# Redesigning a nanobody against a RelE/ParE family toxin

Our target was a type II toxin-antitoxin system RelE/ParE family toxin from Weissella confusa.

Target sequence: MPGEYEVNITNAFQNDLDEIHEYLSSNFSEEVTQRVMARLIADIERLETSPRLGIPLRNFHPELNTNAMRIVSEKHIIIYEIDEHCFVIDLLRLIRGERNYIQELFSK

Starting nanobody, numbered sequentially along the chain: QVQLVESGGGLVQPGRSLRLSCAASGYTSSDIFLAWYRQAPGKQRELVASIFRSGFTVYADSVKGRFTISRDNGKNTVYLQMNSLKPEDTAVYYCNVFRTRYWGQGTQVTVSS

The predicted pose of the binder on its target:
Amino acid sequence: MPGEYEVNITNAFQNDLDEIHEYLSSNFSEEVTQRVMARLIADIERLETSPRLGIPLRNFHPELNTNAMRIVSEKHIIIYEIDEHCFVIDLLRLIRGERNYIQELFSK
Amino acid sequence: QVQLVESGGGLVQPGRSLRLSCAASGYTSSDIFLAWYRQAPGKQRELVASIFRSGFTVYADSVKGRFTISRDNGKNTVYLQMNSLKPEDTAVYYCNVFRTRYWGQGTQVTVSS
């Protein structure tokens, strides 16, 4: 289903996705890994039609000067930005929910 | 620019097999994931199978165990092997790279007795 926005998957997001897959495959069954990866794909697809599905990151971290948004997908955090002028969603980071993602955002 | 050309569809009887191919060009690196989607008349396009850069695959429940996605990076080609086809698999099948807005024409698969 084509949405109003095009998703741009950054190199950082791609590397995060590879790390999450490795983590899931090493720690969980193939069935659990497939379910989580399928849900991540589904939630990314929903952003194409519902770009404001997430919550602004500044709602949780007002000290940060950022327009980034976050959504939770299967205990993972997808960090993205909306470019409303170009109708693009930049997928920035994908982080396991138990990690300190503030450090991850600014180190990569 | 990325171009996608799907092929391999046709009319087959239930229980038979088809192998779809997608030739992708105009990109310079391995992509995050490649996917097959399908769209039946009057329905929304749905994800059928995907394959990640790592080689991991994800399938819709309705095709799990019957369909297999694979890729050949040396030929810039992704495949969908469809076994034990059912009438409900009837649809136009599309491949996609980069989650782009650009889609090919697709390839029609019709499963009918």

Every structure and binding effect here was predicted by computer, and none was measured.

## 1. Arg99Lys

We began in the binder's CDR3, with Arg99Lys. The starting design, our first template, could not be placed reliably on the target, so Arg99 had no known partners. The candidate was predicted to bind neither more nor less strongly. Lys99 lay against target Val7, Glu45 and Glu48, forming a salt bridge with Glu48, but this brought no advantage, and the template stayed.

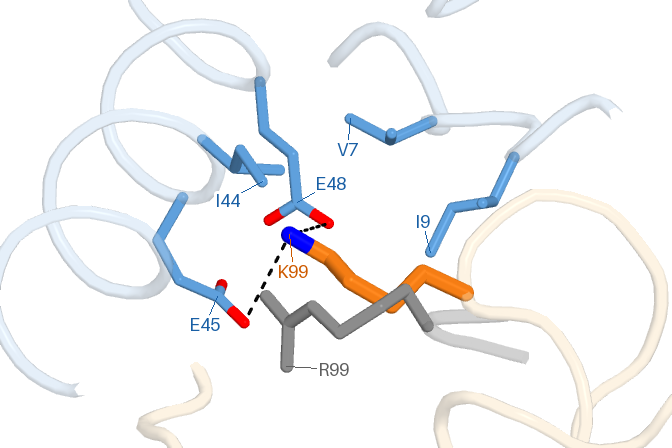
Arg99Lys near target Val7, Glu45 and Glu48, with the old side chain gray, the new one orange and target residues blue. The close-ups each come from a single predicted structure, whose polar contacts are dashed; the text counts only contacts that most of the models share.

## 2. Val58Leu

Next came Val58Leu in CDR2, where the valine's contacts were equally uncertain. Against the template, the computed result was better, and this became the new template. Leu58 rested on Gln34, Met37 and Ala38 of a target helix. Its extra carbon probably helped it reach this largely nonpolar patch.

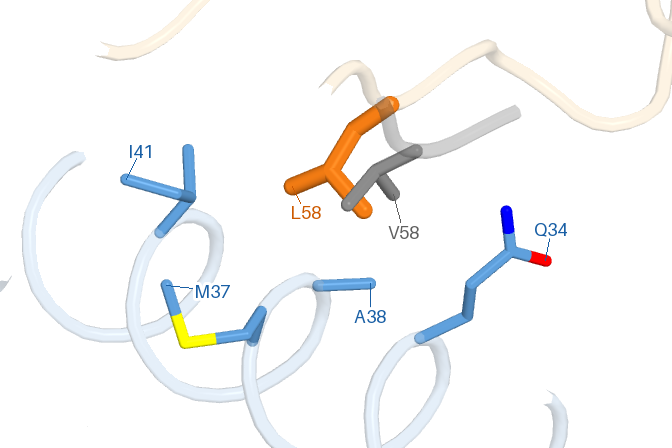
Val58Leu beside target Gln34, Met37, Ala38 and Ile41.

## 3. Phe56Tyr and Leu58Ala

This candidate paired Phe56Tyr with Leu58Ala. In CDR2, Phe56 had covered target His21, Thr33, Gln34 and Met37, next to the leucine's patch. In the model, the pair left the binder far worse at binding, and we dropped it. No dependable pose remained. Shrinking the leucine may have removed a hydrophobic anchor, though the added hydroxyl could also have interfered.

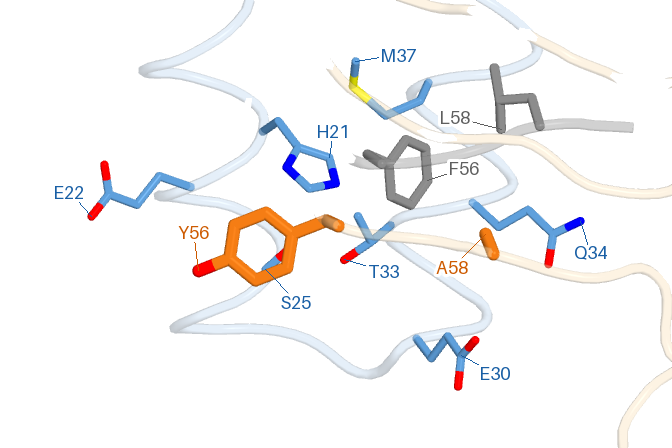
Phe56Tyr and Leu58Ala with target His21, Thr33, Gln34 and Met37.

## 4. Phe52Ile and Arg53Thr

Staying in CDR2, we come to Phe52Ile with Arg53Thr. Phe52 had touched target Leu17, Met37 and Ile41, while Arg53 lay along Gln14, hydrogen-bonded to Asn15 and formed a salt bridge with Asp18. The mutations were expected to weaken binding and were set aside. Ile52 reached only Leu17, and Thr53 merely hydrogen-bonded to Gln14. Either the reduced hydrophobic cover or the missing salt bridge could have been responsible.

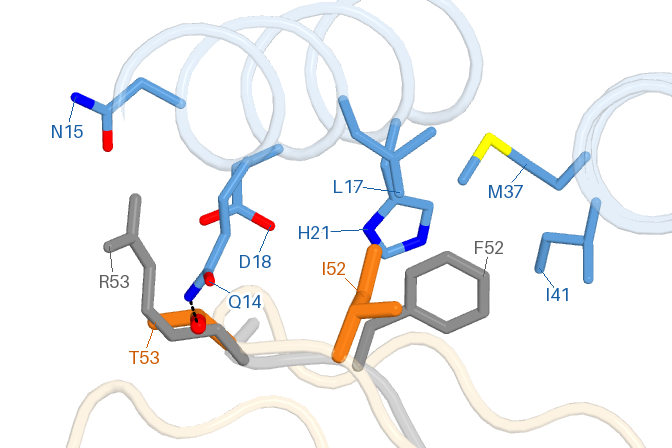
Phe52Ile and Arg53Thr with target Gln14, Asn15, Leu17, Asp18, Met37 and Ile41.

## 5. Phe33Ile and Arg99Ala

Here Phe33Ile in CDR1 came with Arg99Ala in CDR3. Phe33 had leaned on target Ile9 and Ile41, and Arg99 had grazed Asn8 and Ile9. Afterward the predicted affinity was higher, and both entered the template.

Ile33 made only light contacts, but Ala99 settled against target Val7 and Glu48, hydrogen-bonding to Val7 backbone to backbone. The binder's Leu58 also reached target Ile41. Smaller side chains may have let CDR3 approach the target's strand, although we cannot credit either mutation alone.

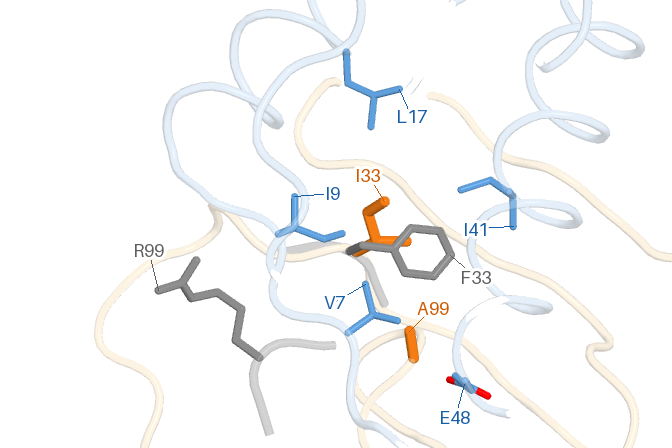
Arg99Ala and Phe33Ile near target Val7, Ile9, Leu17, Ile41 and Glu48, with the old binder overlaid on the new pose.

## 6. Phe56Met

Phe56Met replaced the binder's ring over target His21, Thr33, Gln34 and Met37. Compared with the template, it produced equivalent modelled binding, so phenylalanine stayed. Met56 touched the very same residues, suggesting that a sizeable hydrophobic side chain sufficed, aromatic or not.

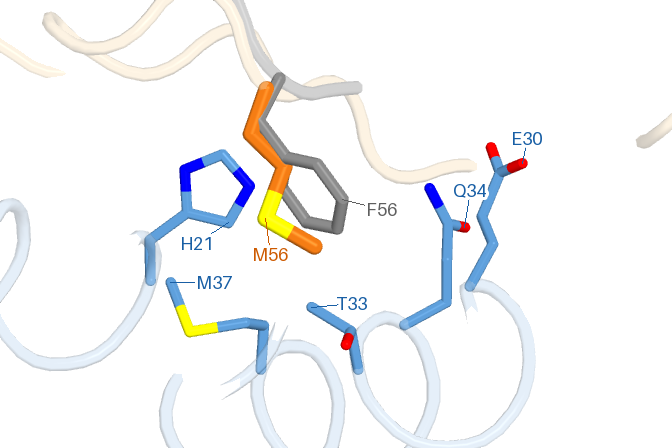
Phe56Met among target His21, Thr33, Gln34 and Met37.

## 7. Arg53Gly and Thr100His

Now consider Arg53Gly with Thr100His. The binder's Arg53 had engaged target Gln14, Asn15 and Asp18, and Thr100 in CDR3 had touched and hydrogen-bonded to target Glu6. This candidate was the weaker predicted binder, and we kept the template. His100 preserved the Glu6 interactions, whereas Gly53 had no lasting partner, making the missing arginine the likelier cause.

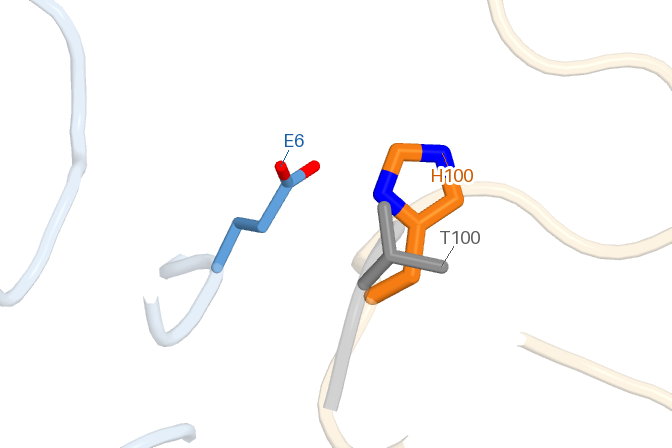
Thr100His beside target Glu6.

## 8. Arg101Gln

Arg101Gln changed a CDR3 residue that had formed a salt bridge with target Glu6 and hydrogen bonds to the backbone of Cys86 and Phe87. The computed comparison came out about even, leaving the template unchanged. Gln101 hydrogen-bonded to target Glu4 instead. Apparently a neutral polar residue could stand in for the positive charge.

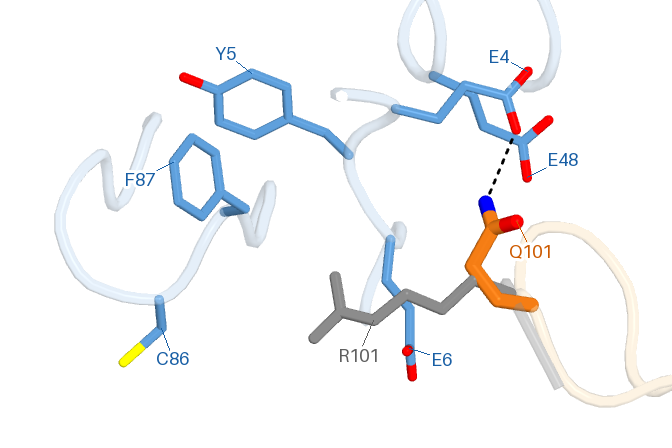
Arg101Gln near target Glu4, Glu6, Cys86 and Phe87.

## 9. Phe56Asn

With Phe56Asn, we returned to the binder's contact with target His21, Thr33, Gln34 and Met37. The model made this candidate much poorer at binding, and it went no further. Its position on the target became uncertain. Short, polar asparagine probably could not cover the surface that phenylalanine and methionine both had.

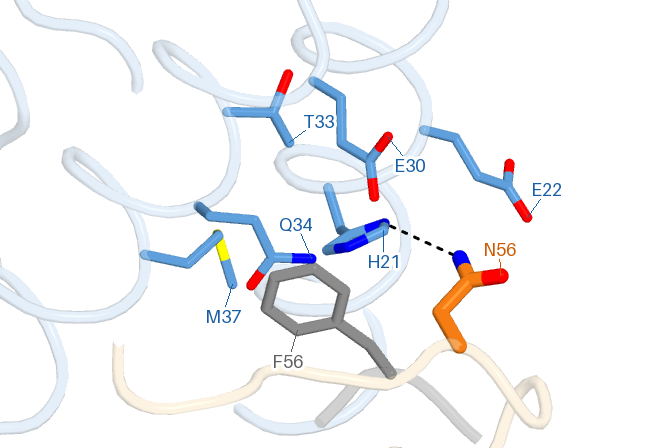
Phe56Asn with target His21, Thr33, Gln34 and Met37.

## 10. Arg53Ile

Arg53Ile altered the binder residue spanning target Gln14, Asn15 and Asp18. It was expected to weaken binding greatly, and was discarded. Ile53 still touched Gln14, but a hydrocarbon side chain offers neither hydrogen bonds nor charge. That loss presumably outweighed the new contacts CDR3 made with target Glu4 and Glu48.

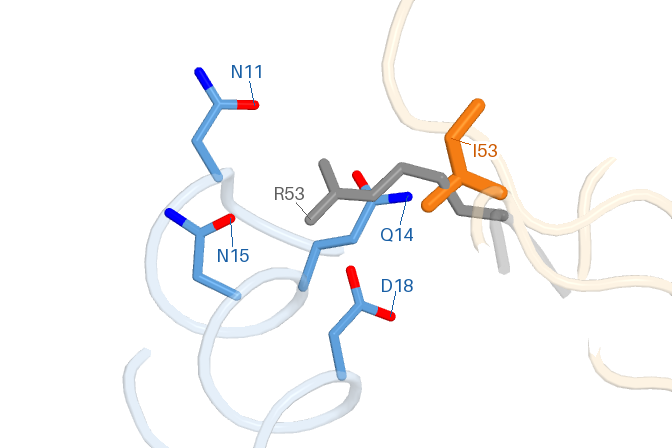
Arg53Ile facing target Asn11, Gln14, Asn15 and Asp18.

## 11. Ser54Asn

One step along CDR2 was Ser54Asn. The serine had only brushed target Asp18 and His21. With this mutation the predicted affinity rose, giving us a new template. Asn54 hydrogen-bonded to His21, and the binder's Arg53 gained a hydrogen bond to target Asn11. The longer amide plausibly secured this loop, even as the binder's Arg101 let go of target Cys86 and Phe87.

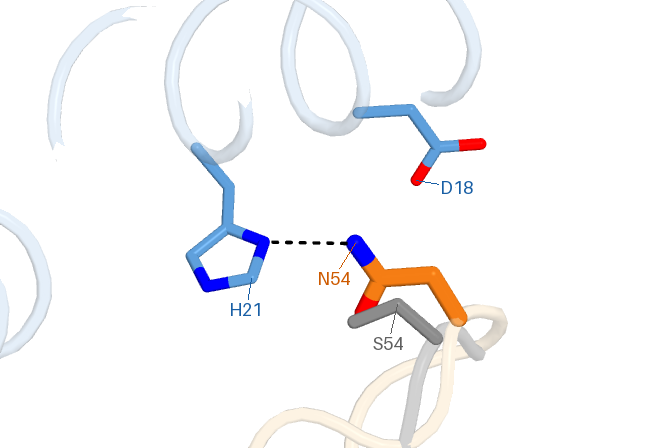
Ser54Asn beside target Asp18 and His21.

## 12. Leu58His

Leu58His changed the binder residue seated on target Gln34, Met37, Ala38 and Ile41. It produced far looser computed binding than the template, so leucine stayed. The model no longer settled on a pose. A flat, polar ring was probably a poor match for this greasy patch.

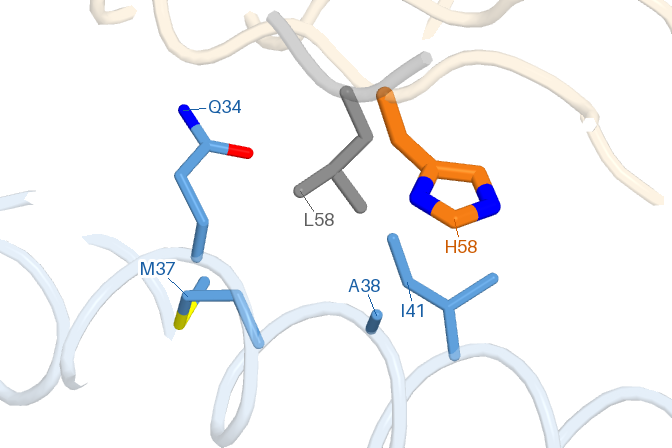
Leu58His with target Gln34, Met37, Ala38 and Ile41.

## 13. Leu58Asp and Tyr102Trp

This candidate combined Leu58Asp, at that same patch, with Tyr102Trp in CDR3, where the tyrosine had skimmed target Glu6. It was predicted to be much the weaker binder and was rejected. Again, no reliable pose emerged. Burying a charge against target Met37 and Ile41 would likely be costly, though the tryptophan's share could not be separated.

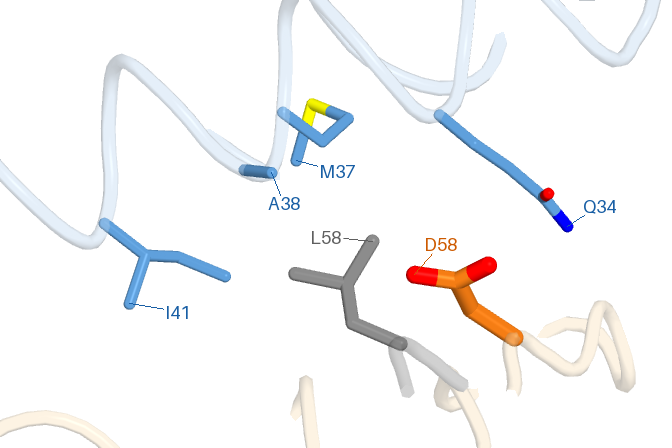
Leu58Asp with target Gln34, Met37, Ala38 and Ile41.

## 14. Tyr102Met

Tyr102Met, on its own, replaced the binder's tyrosine that had skimmed target Glu6. The computed result was about equivalent, and the template stood. Met102 made no persistent contact with the target, which suggested that the tyrosine had contributed little.

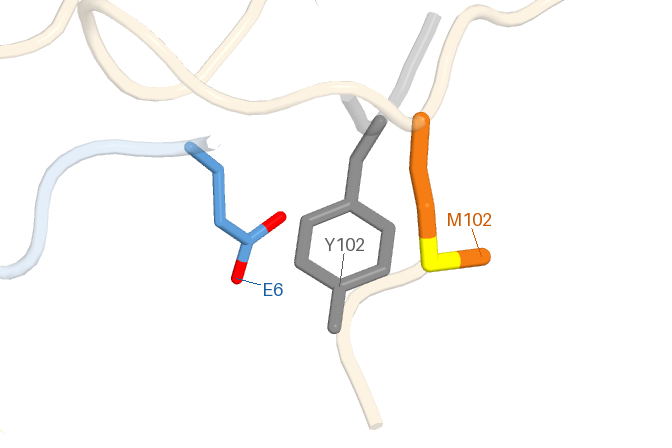
Tyr102Met near target Glu6.

## 15. Ile32Glu and Thr100Ser

Next, Ile32Glu in CDR1 accompanied Thr100Ser in CDR3. Ile32 had lacked a regular partner, and Thr100 had rested on target Glu6. In the model, the pair left the binder better at binding, and both were carried forward.

Glu32 grazed target Gln14, while Ser100 lightly touched Glu6 and Glu48. Such faint contacts hardly explain the gain. The binder's Arg101 did recover its hydrogen bonds to the backbone of target Cys86 and Phe87, so the benefit may have been indirect.

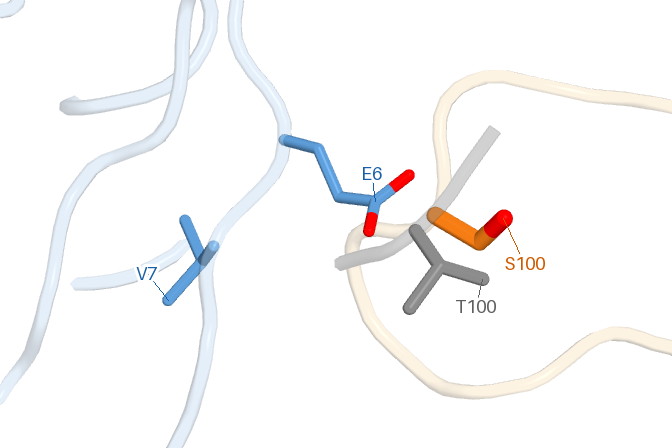
Thr100Ser near target Glu6 and Val7.

## 16. Leu58Tyr

Leu58Tyr put a larger side chain where the binder's leucine had met target Gln34, Met37, Ala38 and Ile41. It was expected to weaken binding sharply, and we did not keep it. Tyr58 retained Ala38 and Ile41 but lost Gln34 and Met37. The rigid ring apparently could not follow the helix surface as leucine did.

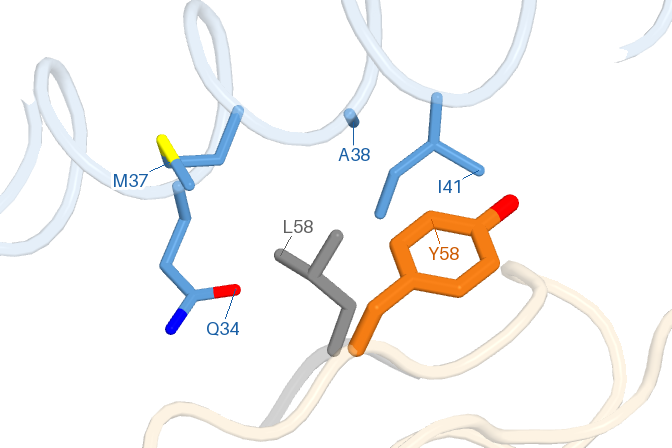
Leu58Tyr against target Gln34, Met37, Ala38 and Ile41.

## 17. Arg101Glu

Arg101Glu reversed a charge in CDR3. Arg101 had been hydrogen-bonding to the backbone of target Glu4, Cys86 and Phe87, with a backbone hydrogen bond and close contact at Glu6. The predicted affinity fell, so arginine remained. Glu101 lost those bonds and sat near the like-charged Glu6. Since glutamine had been tolerated earlier, repulsion was the likely problem.

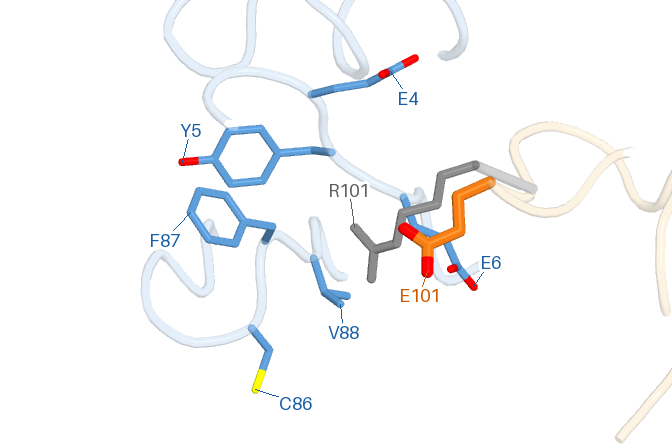
Arg101Glu near target Glu4, Glu6, Cys86 and Phe87.

## 18. Arg53Gly

Arg53Gly, this time alone, removed a binder side chain that had hydrogen-bonded to target Asn11 and Asn15, touched Gln14 and paired with Asp18. It produced looser modelled binding, and the template was retained. Gly53 held on to none of these partners, supporting the idea that arginine's polar network mattered. The contacts did not explain why isoleucine had cost even more.

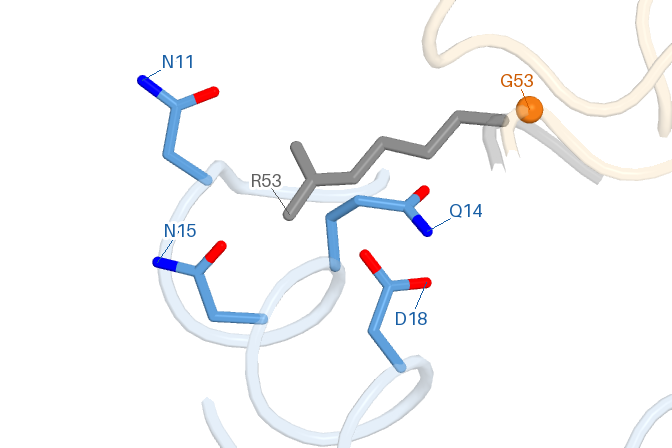
Arg53Gly facing target Asn11, Gln14, Asn15 and Asp18.

## What this target wants from a binder

The best design was candidate 15, carrying Ile32Glu, Phe33Ile, Ser54Asn, Val58Leu, Arg99Ala and Thr100Ser. It was predicted to bind far better than the starting nanobody, with a confidently modelled interface.

Final sequence: QVQLVESGGGLVQPGRSLRLSCAASGYTSSDEILAWYRQAPGKQRELVASIFRNGFTLYADSVKGRFTISRDNGKNTVYLQMNSLKPEDTAVYYCNVFASRYWGQGTQVTVSS

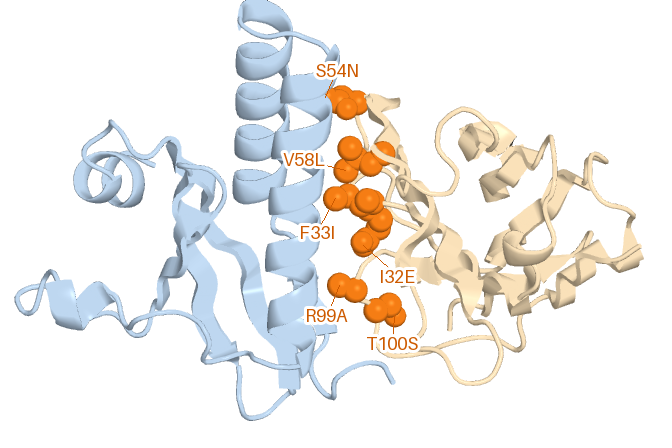
The final complex, with the target pale blue, the binder pale orange and side chains that differ from the start as orange spheres.

The predictions favored a CDR2 that laid hydrophobic side chains across the target's helices. Binder position 58 preferred leucine, over target Met37, Ala38 and Ile41, and position 56 accepted phenylalanine or methionine. The binder's Phe52 and Phe98 extended this cover, though neither was tested alone. Beside it, the predictions favored polar partners: Arg53 for target Asn11, Asn15 and Asp18, and Asn54 for target His21.

In CDR3, the favored design had small residues at 99 and 100, with Ala99 bonding to the backbone of target Val7, although both arrived alongside CDR1 mutations. Position 101 accepted arginine or glutamine, and 102 tolerated methionine.

What should we avoid? The predictions argued against polar or ring-bearing replacements for the binder's Leu58, a short polar residue at 56, giving up Arg53, and a negative charge at 101 beside the target's Glu6.